Researcher: The target is human G2/M phase-specific E3 ubiquitin-protein ligase, G2E3: IWNSALDAFRNRNFNPSYAIEVAYVIENDNFGSEHPGSKQEFLSLLMQHLENSSLFEGSLSKNLSLNSQALKENLYYEAGKMLAISLVHGGPSPGFFSKTLFNCLVYGPENTQPILDDVSDFDVAQIIIRINTATTVADLKSIINECYNYLELIGCLRLITTLSDKYMLVKDILGYHVIQRVHTPFESFKQGLKTLGVLEKIQAYPEAFCSILCHKPESLSAKILSELFTVHTLPDVKALGFWNSYLQAVEDGKSTTTMEDILIFATGCSSIPPAGFKPTPSIECLHVDFPVGNKCNNCLAIPITNTYKEFQENMDFTIRNTLRLEKE

The starting binder is a 124-residue nanobody: EVQLVESGGGLVKPGGSLRLSCAASGFLFSDYAAAWFRQAPGKEREFVSAITRAGKTLWADSVKGRFTISRDNAKNSLYLQMNSLRAEDTAVYYCAASPDLPTDWLTPSEYDYWGQGTLVTVSS

How does it sit?

Modeller: Structures and binding changes here are all predictions, not measurements. Numbering runs sequentially along each chain, without an antibody scheme.

In the binder's CDR2 loop, Thr52 and the backbones of Arg53 and Ala54 hydrogen-bond to target Asp117. Lys56 lies against target Leu116 and Ala125 and bonds to the Val119 backbone, while Leu58 meets target Ile129 and Thr133. In CDR3, Leu101 touches target Ile115, Asp104 bonds to target Tyr167, and Leu106 rests on target Thr133. CDR1's Asp31 sits against target Pro217, and framework Asp61 is near the like charge of target Asp139.

Researcher: Sort the first trial, p.Asp31Tyr/p.Leu106Ile, into one of three bins: stronger binder, weaker binder, or no change.

Modeller: A much weaker binder, as predicted. Asp31 touches target Pro217 and Leu106 touches target Thr133, but with a bulky ring at one site and altered branching at the other, the nanobody cannot be placed reliably. Either swap could be responsible. The start remains the parent, the design that the next swaps are made on.

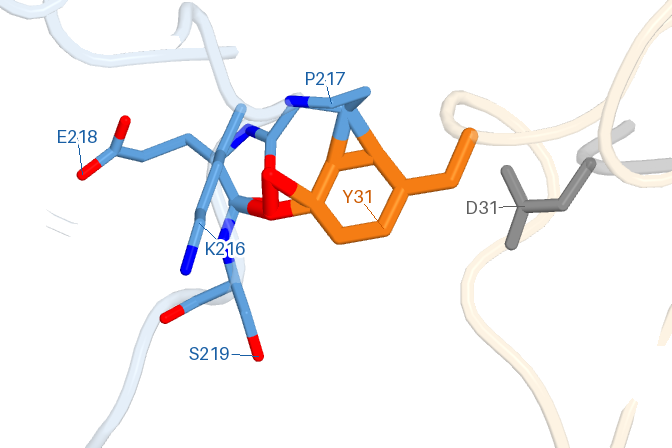
Binder p.Asp31Tyr, old side chain gray and new orange, with target Lys216, Pro217, Glu218 and Ser219 in blue. The close-ups each come from a single predicted structure, whose polar contacts are dashed; some don't hold up in repeat predictions, and the text doesn't count them.

Researcher: Tell me plainly whether p.Lys56Ile/p.Asp104Trp helps or harms binding.

Modeller: Neither, really, in the prediction, so the parent stays. Ile56 keeps target Leu116 but loses Ala125 and, lacking an amine, the Val119 bond. Trp104 lies against target Tyr167 without hydrogen bonding. The binder shifts, losing the contacts of its Leu58 with Thr133 and its Leu101 with Ile115. In exchange, its Gly26 and Phe27 backbones bond to target Ser219, its Tyr32 meets Pro217, and its Asp61 leaves Asp139. Gains and losses may cancel.

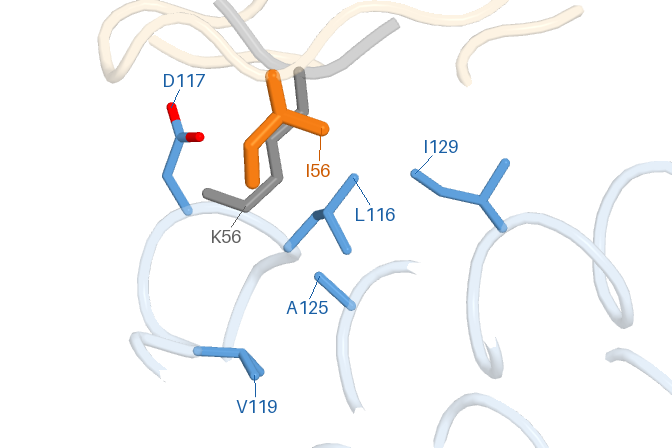
Binder p.Lys56Ile with target Leu116, Asp117, Val119, Ala125 and Ile129.

Researcher: Is p.Trp59Ser a favourable change for binding?

Modeller: No, it is predicted to be very unfavourable, and is dropped. Trp59, in CDR2, only grazes target Gln126 and Thr133, yet serine leaves no dependable binding arrangement. Those contacts don't explain so large a loss; perhaps the ring supports the nanobody's own loops.

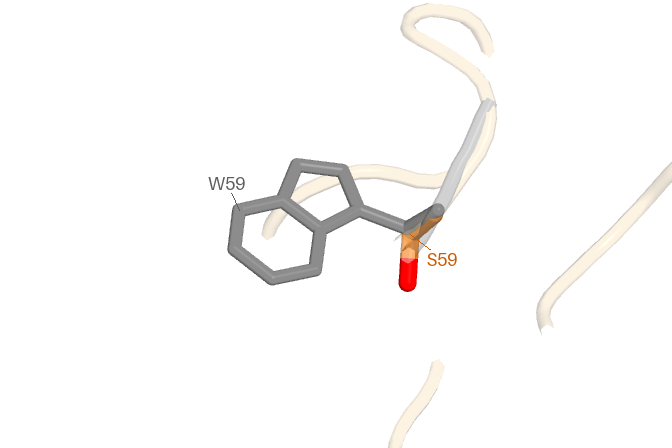
Binder p.Trp59Ser, with the parent overlaid on the new pose.

Researcher: Stronger, weaker or no change for p.Ala54Ser/p.Trp59Tyr?

Modeller: Stronger predicted binding, and both swaps carry forward. Ser54 retains alanine's backbone bond to target Asp117 and adds another through its hydroxyl, a good partner for a carboxylate. Tyr59 only brushes target Thr133. As the pose adjusts, binder Asp100 meets target Ile115, binder Trp105 meets Leu116, and the binder's Thr103 backbone bonds to Asn132. Binder Leu58 and Leu101 lose Thr133 and Ile115, respectively. The serine bond is a plausible cause, but neither swap is tested alone.

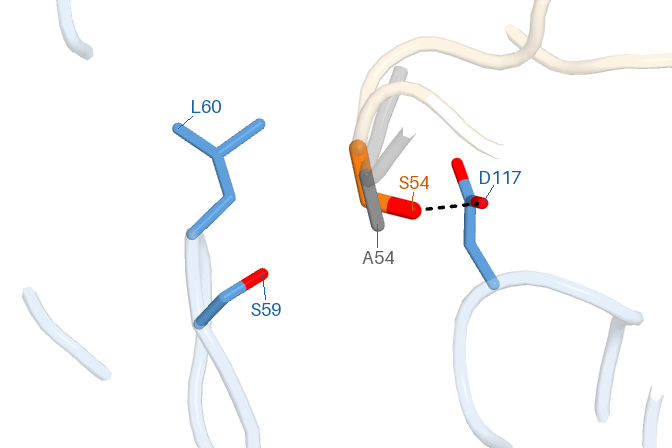
Binder p.Ala54Ser with target Ser59, Leu60 and Asp117.

Researcher: Does p.Asp31Gln/p.Tyr59Trp help or harm?

Modeller: It harms modelled binding badly, so the parent stands. Asp31 lies against target Pro217 and Glu218, and Tyr59 skims Thr133; the variant has no trustworthy pose to compare. The starting design tolerates Trp59, which casts suspicion on the longer, uncharged Gln31 without isolating it.

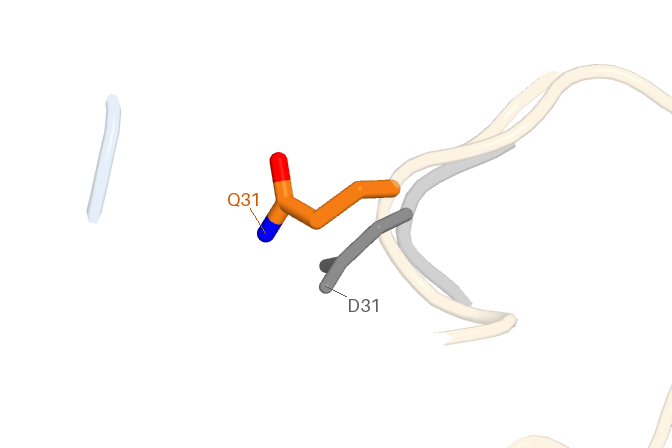
Binder p.Asp31Gln, with the parent superimposed on the new pose.

Researcher: Could you say whether p.Tyr59His is favourable?

Modeller: No, strongly unfavourable in the prediction, and Tyr59 stays. Tyrosine's faint contact with target Thr133 hardly accounts for the whole placement becoming uncertain. Since serine also fails, I infer that this position needs a large aromatic ring, and histidine is too small or polar.

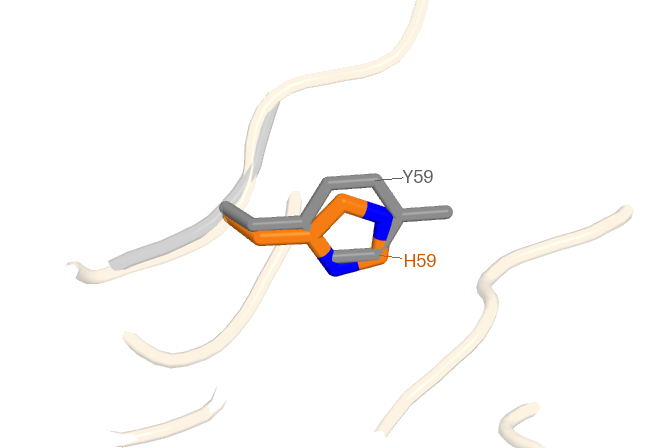
Binder p.Tyr59His, with the parent laid over the new pose.

Researcher: Which bin takes p.Leu58Ile: stronger, weaker or unchanged?

Modeller: Stronger, as computed, and it becomes the parent. Leu58 touches target Leu116 and Ile129, both in helices; Ile58 touches just Ile129, and the binder shifts. Losing a contact doesn't explain a gain. Isoleucine branches closer to the backbone and may steady CDR2 or fit this hydrophobic surface better.

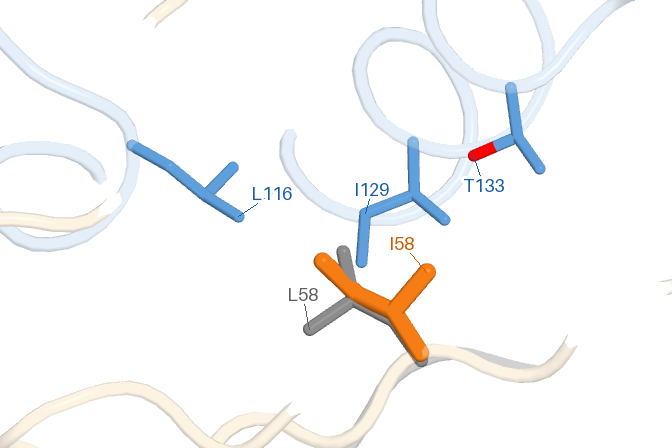
Binder p.Leu58Ile with target Leu116, Ile129 and Thr133.

Researcher: Plainly, does p.Thr103His/p.Asp104Trp help or harm?

Modeller: It harms predicted binding, and neither swap is kept. His103 retains threonine's backbone bond to target Asn132, touches and bonds to Gln113, and bonds to the Pro114 backbone. Trp104 stays against target Tyr167 but forfeits aspartate's hydrogen bond. The new polar contacts may not repay the cost of shedding water. Trp104 also appears in an earlier neutral pair, so the blame is unresolved.

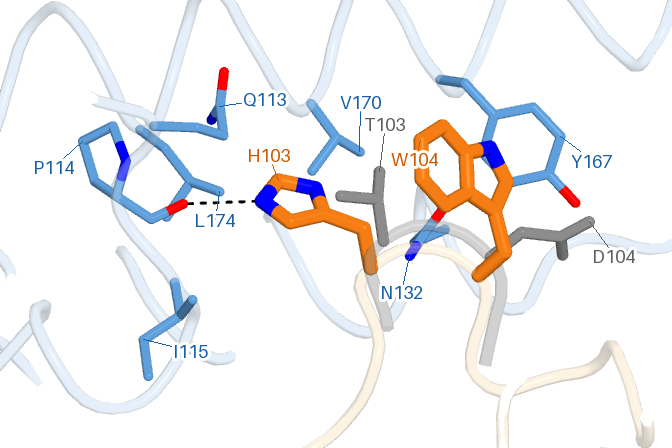
Binder p.Thr103His/p.Asp104Trp with target Gln113, Pro114, Ile115, Asn132, Tyr167, Val170 and Leu174.

Researcher: Would p.Asp31Trp/p.Asp104Val be favourable?

Modeller: Neutral, by prediction, so the parent is unchanged. Trp31 keeps the contact with target Pro217, reaches Pro274 and bonds to the Ile272 backbone. In the shifted pose, binder Leu28 meets target Ile224 and Ile272, and the binder's Glu1 backbone bonds to target Thr280. Val104 touches target Tyr167 but loses the hydrogen bond, possibly offsetting those additions. Bulk alone, then, seems not to be a problem at position 31.

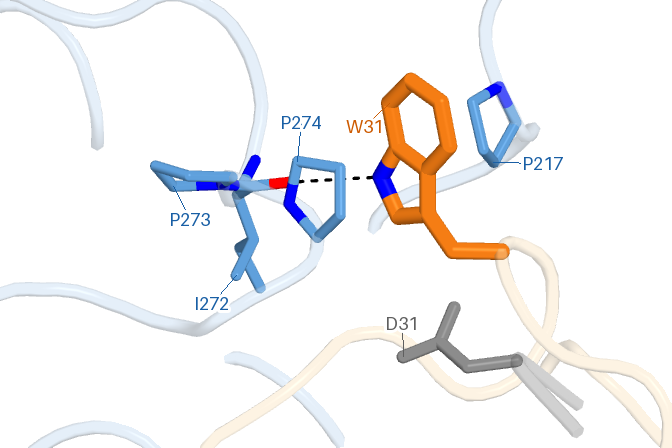
Binder p.Asp31Trp with target Pro217, Ile272, Pro273 and Pro274.

Researcher: Sort p.Leu28Thr/p.Thr103Phe: stronger, weaker or no change.

Modeller: Stronger in the model, and both swaps enter the parent. In CDR1, residue 28 only grazes target Glu218 before and after. Phe103 preserves the backbone bond to target Asn132 and lays its ring against Tyr167, Val170 and Lys171, a helical patch offering aromatic and aliphatic surface. Covering it probably drives the gain, though Thr28 may contribute.

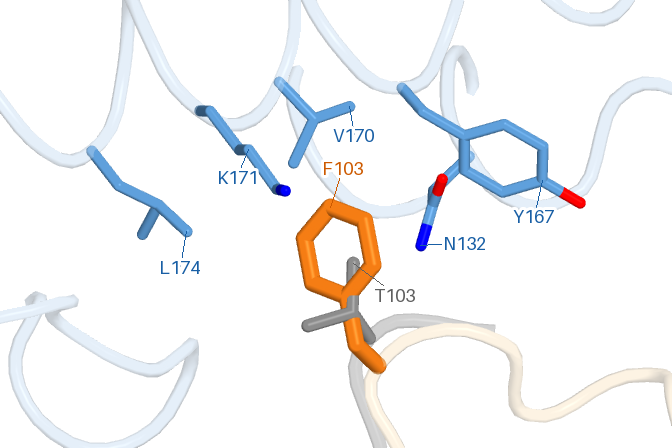
Binder p.Thr103Phe with target Asn132, Tyr167, Val170, Lys171 and Leu174.

Researcher: Does p.Thr28Leu/p.Trp105Met help binding or harm it?

Modeller: It is expected to harm it severely, and is discarded. Trp105 lies against target Leu116, Ile129 and Asn132 and hydrogen-bonds to Thr133, whereas Thr28 scarcely reaches Glu218. The variant finds no convincing placement. Earlier parents tolerate Leu28, so the likelier cause is methionine, which lacks tryptophan's broad ring and its hydrogen-bond donor.

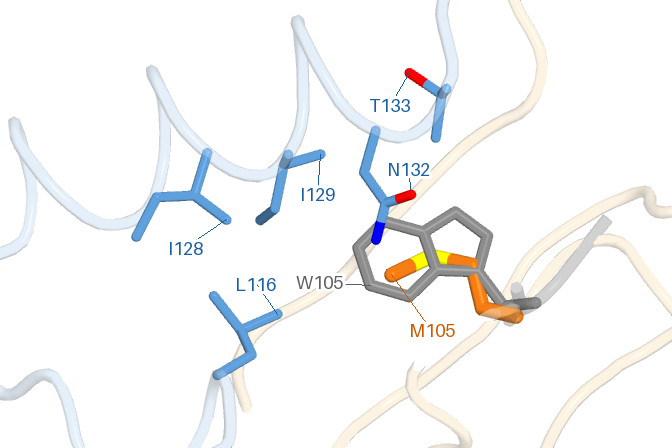
Binder p.Trp105Met with target Leu116, Ile128, Ile129, Asn132 and Thr133.

Researcher: Is p.Thr52Arg a favourable swap?

Modeller: No, predicted binding is far worse, so Thr52 remains. Threonine nestles against target Asp117 and hydrogen-bonds to it; with arginine, the pose is unreliable. Although its charge complements aspartate, arginine is probably too long for this close cluster of bonds.

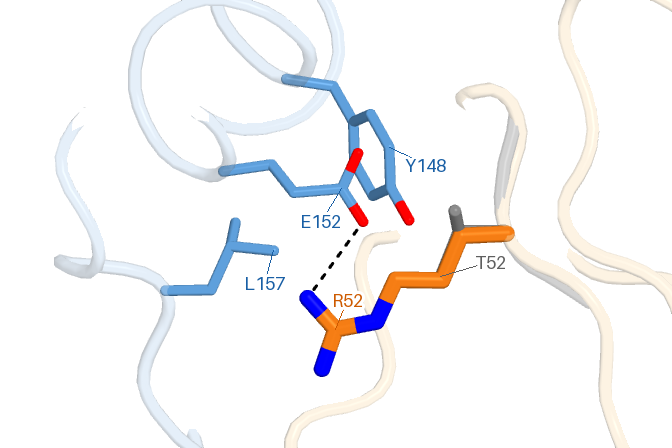
Binder p.Thr52Arg, the parent overlaid on the new pose, with target Tyr148, Glu152 and Leu157.

Researcher: Where does p.Arg53Lys/p.Asp100Trp belong: stronger, weaker or unchanged?

Modeller: Far weaker, as modelled, and the parent holds. Arg53 bonds to target Asp117 through its backbone, and Asp100 lightly touches target Ile115. No credible pose emerges after the swaps. Lysine could offer the same backbone bond, so the contacts don't settle the cause. Tryptophan might crowd CDR3, or arginine might support the loops.

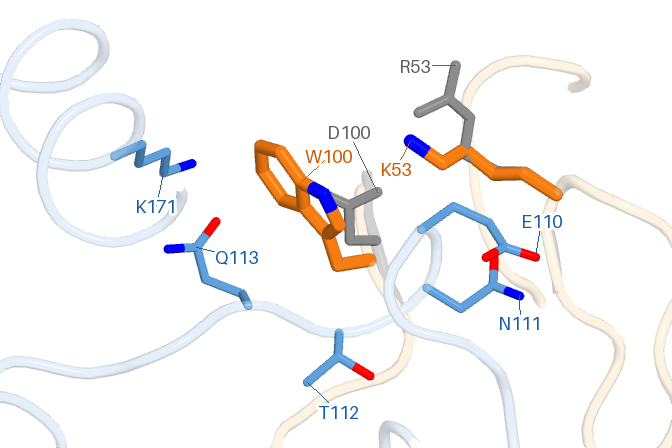
Binder p.Arg53Lys/p.Asp100Trp, the parent overlaid on the new pose, with target Glu110, Asn111, Thr112, Gln113 and Lys171.

Researcher: Tell me whether p.Lys56Asp helps or harms.

Modeller: It greatly harms predicted binding and is not kept. In this parent, Lys56 forms a salt bridge with target Asp117, bonds to the Val119 backbone and lies along Leu116 and Ala125. With aspartate, the binder has no well-defined position. A short acid would likely lose that reach and repel Asp117.

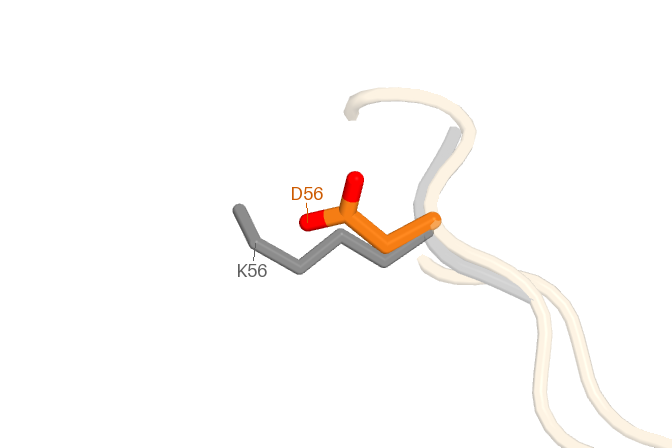
Binder p.Lys56Asp, with the parent superimposed on the new pose.

Researcher: Which variant ranks highest overall?

Modeller: The one carrying p.Leu28Thr/p.Ala54Ser/p.Leu58Ile/p.Trp59Tyr/p.Thr103Phe. Its predicted binding is far better than the start's, and its interface is modelled with confidence: EVQLVESGGGLVKPGGSLRLSCAASGFTFSDYAAAWFRQAPGKEREFVSAITRSGKTIYADSVKGRFTISRDNAKNSLYLQMNSLRAEDTAVYYCAASPDLPFDWLTPSEYDYWGQGTLVTVSS

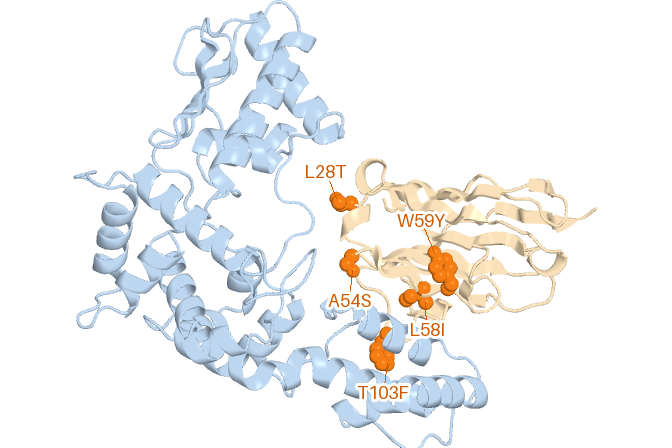
The whole final complex, target pale blue and binder pale orange, with side chains that differ from the start as orange spheres.

Researcher: What does this target want from a binder?

Modeller: The predictions favour a CDR2 built around target Asp117: small hydroxyl side chains at 52 and 54, backbone bonds from 53 and 54, and lysine at 56. The target's helices suit hydrophobic partners, with binder Ile58 on Ile129, binder Trp105 across Leu116, Ile129 and Asn132, and binder Phe103 on Tyr167, Val170 and Lys171. The evidence for 54, 103 and 105 comes only from paired swaps. Binder Asp31, Asp104 and Leu106 complete the interface at target Pro217, Tyr167 and Thr133, and no trial changing them improves on its parent.

The predictions also favour tyrosine or tryptophan at binder position 59, however little it touches. They argue against serine or histidine there, arginine at 52, an acid at 56 and, probably, giving up the ring at 105.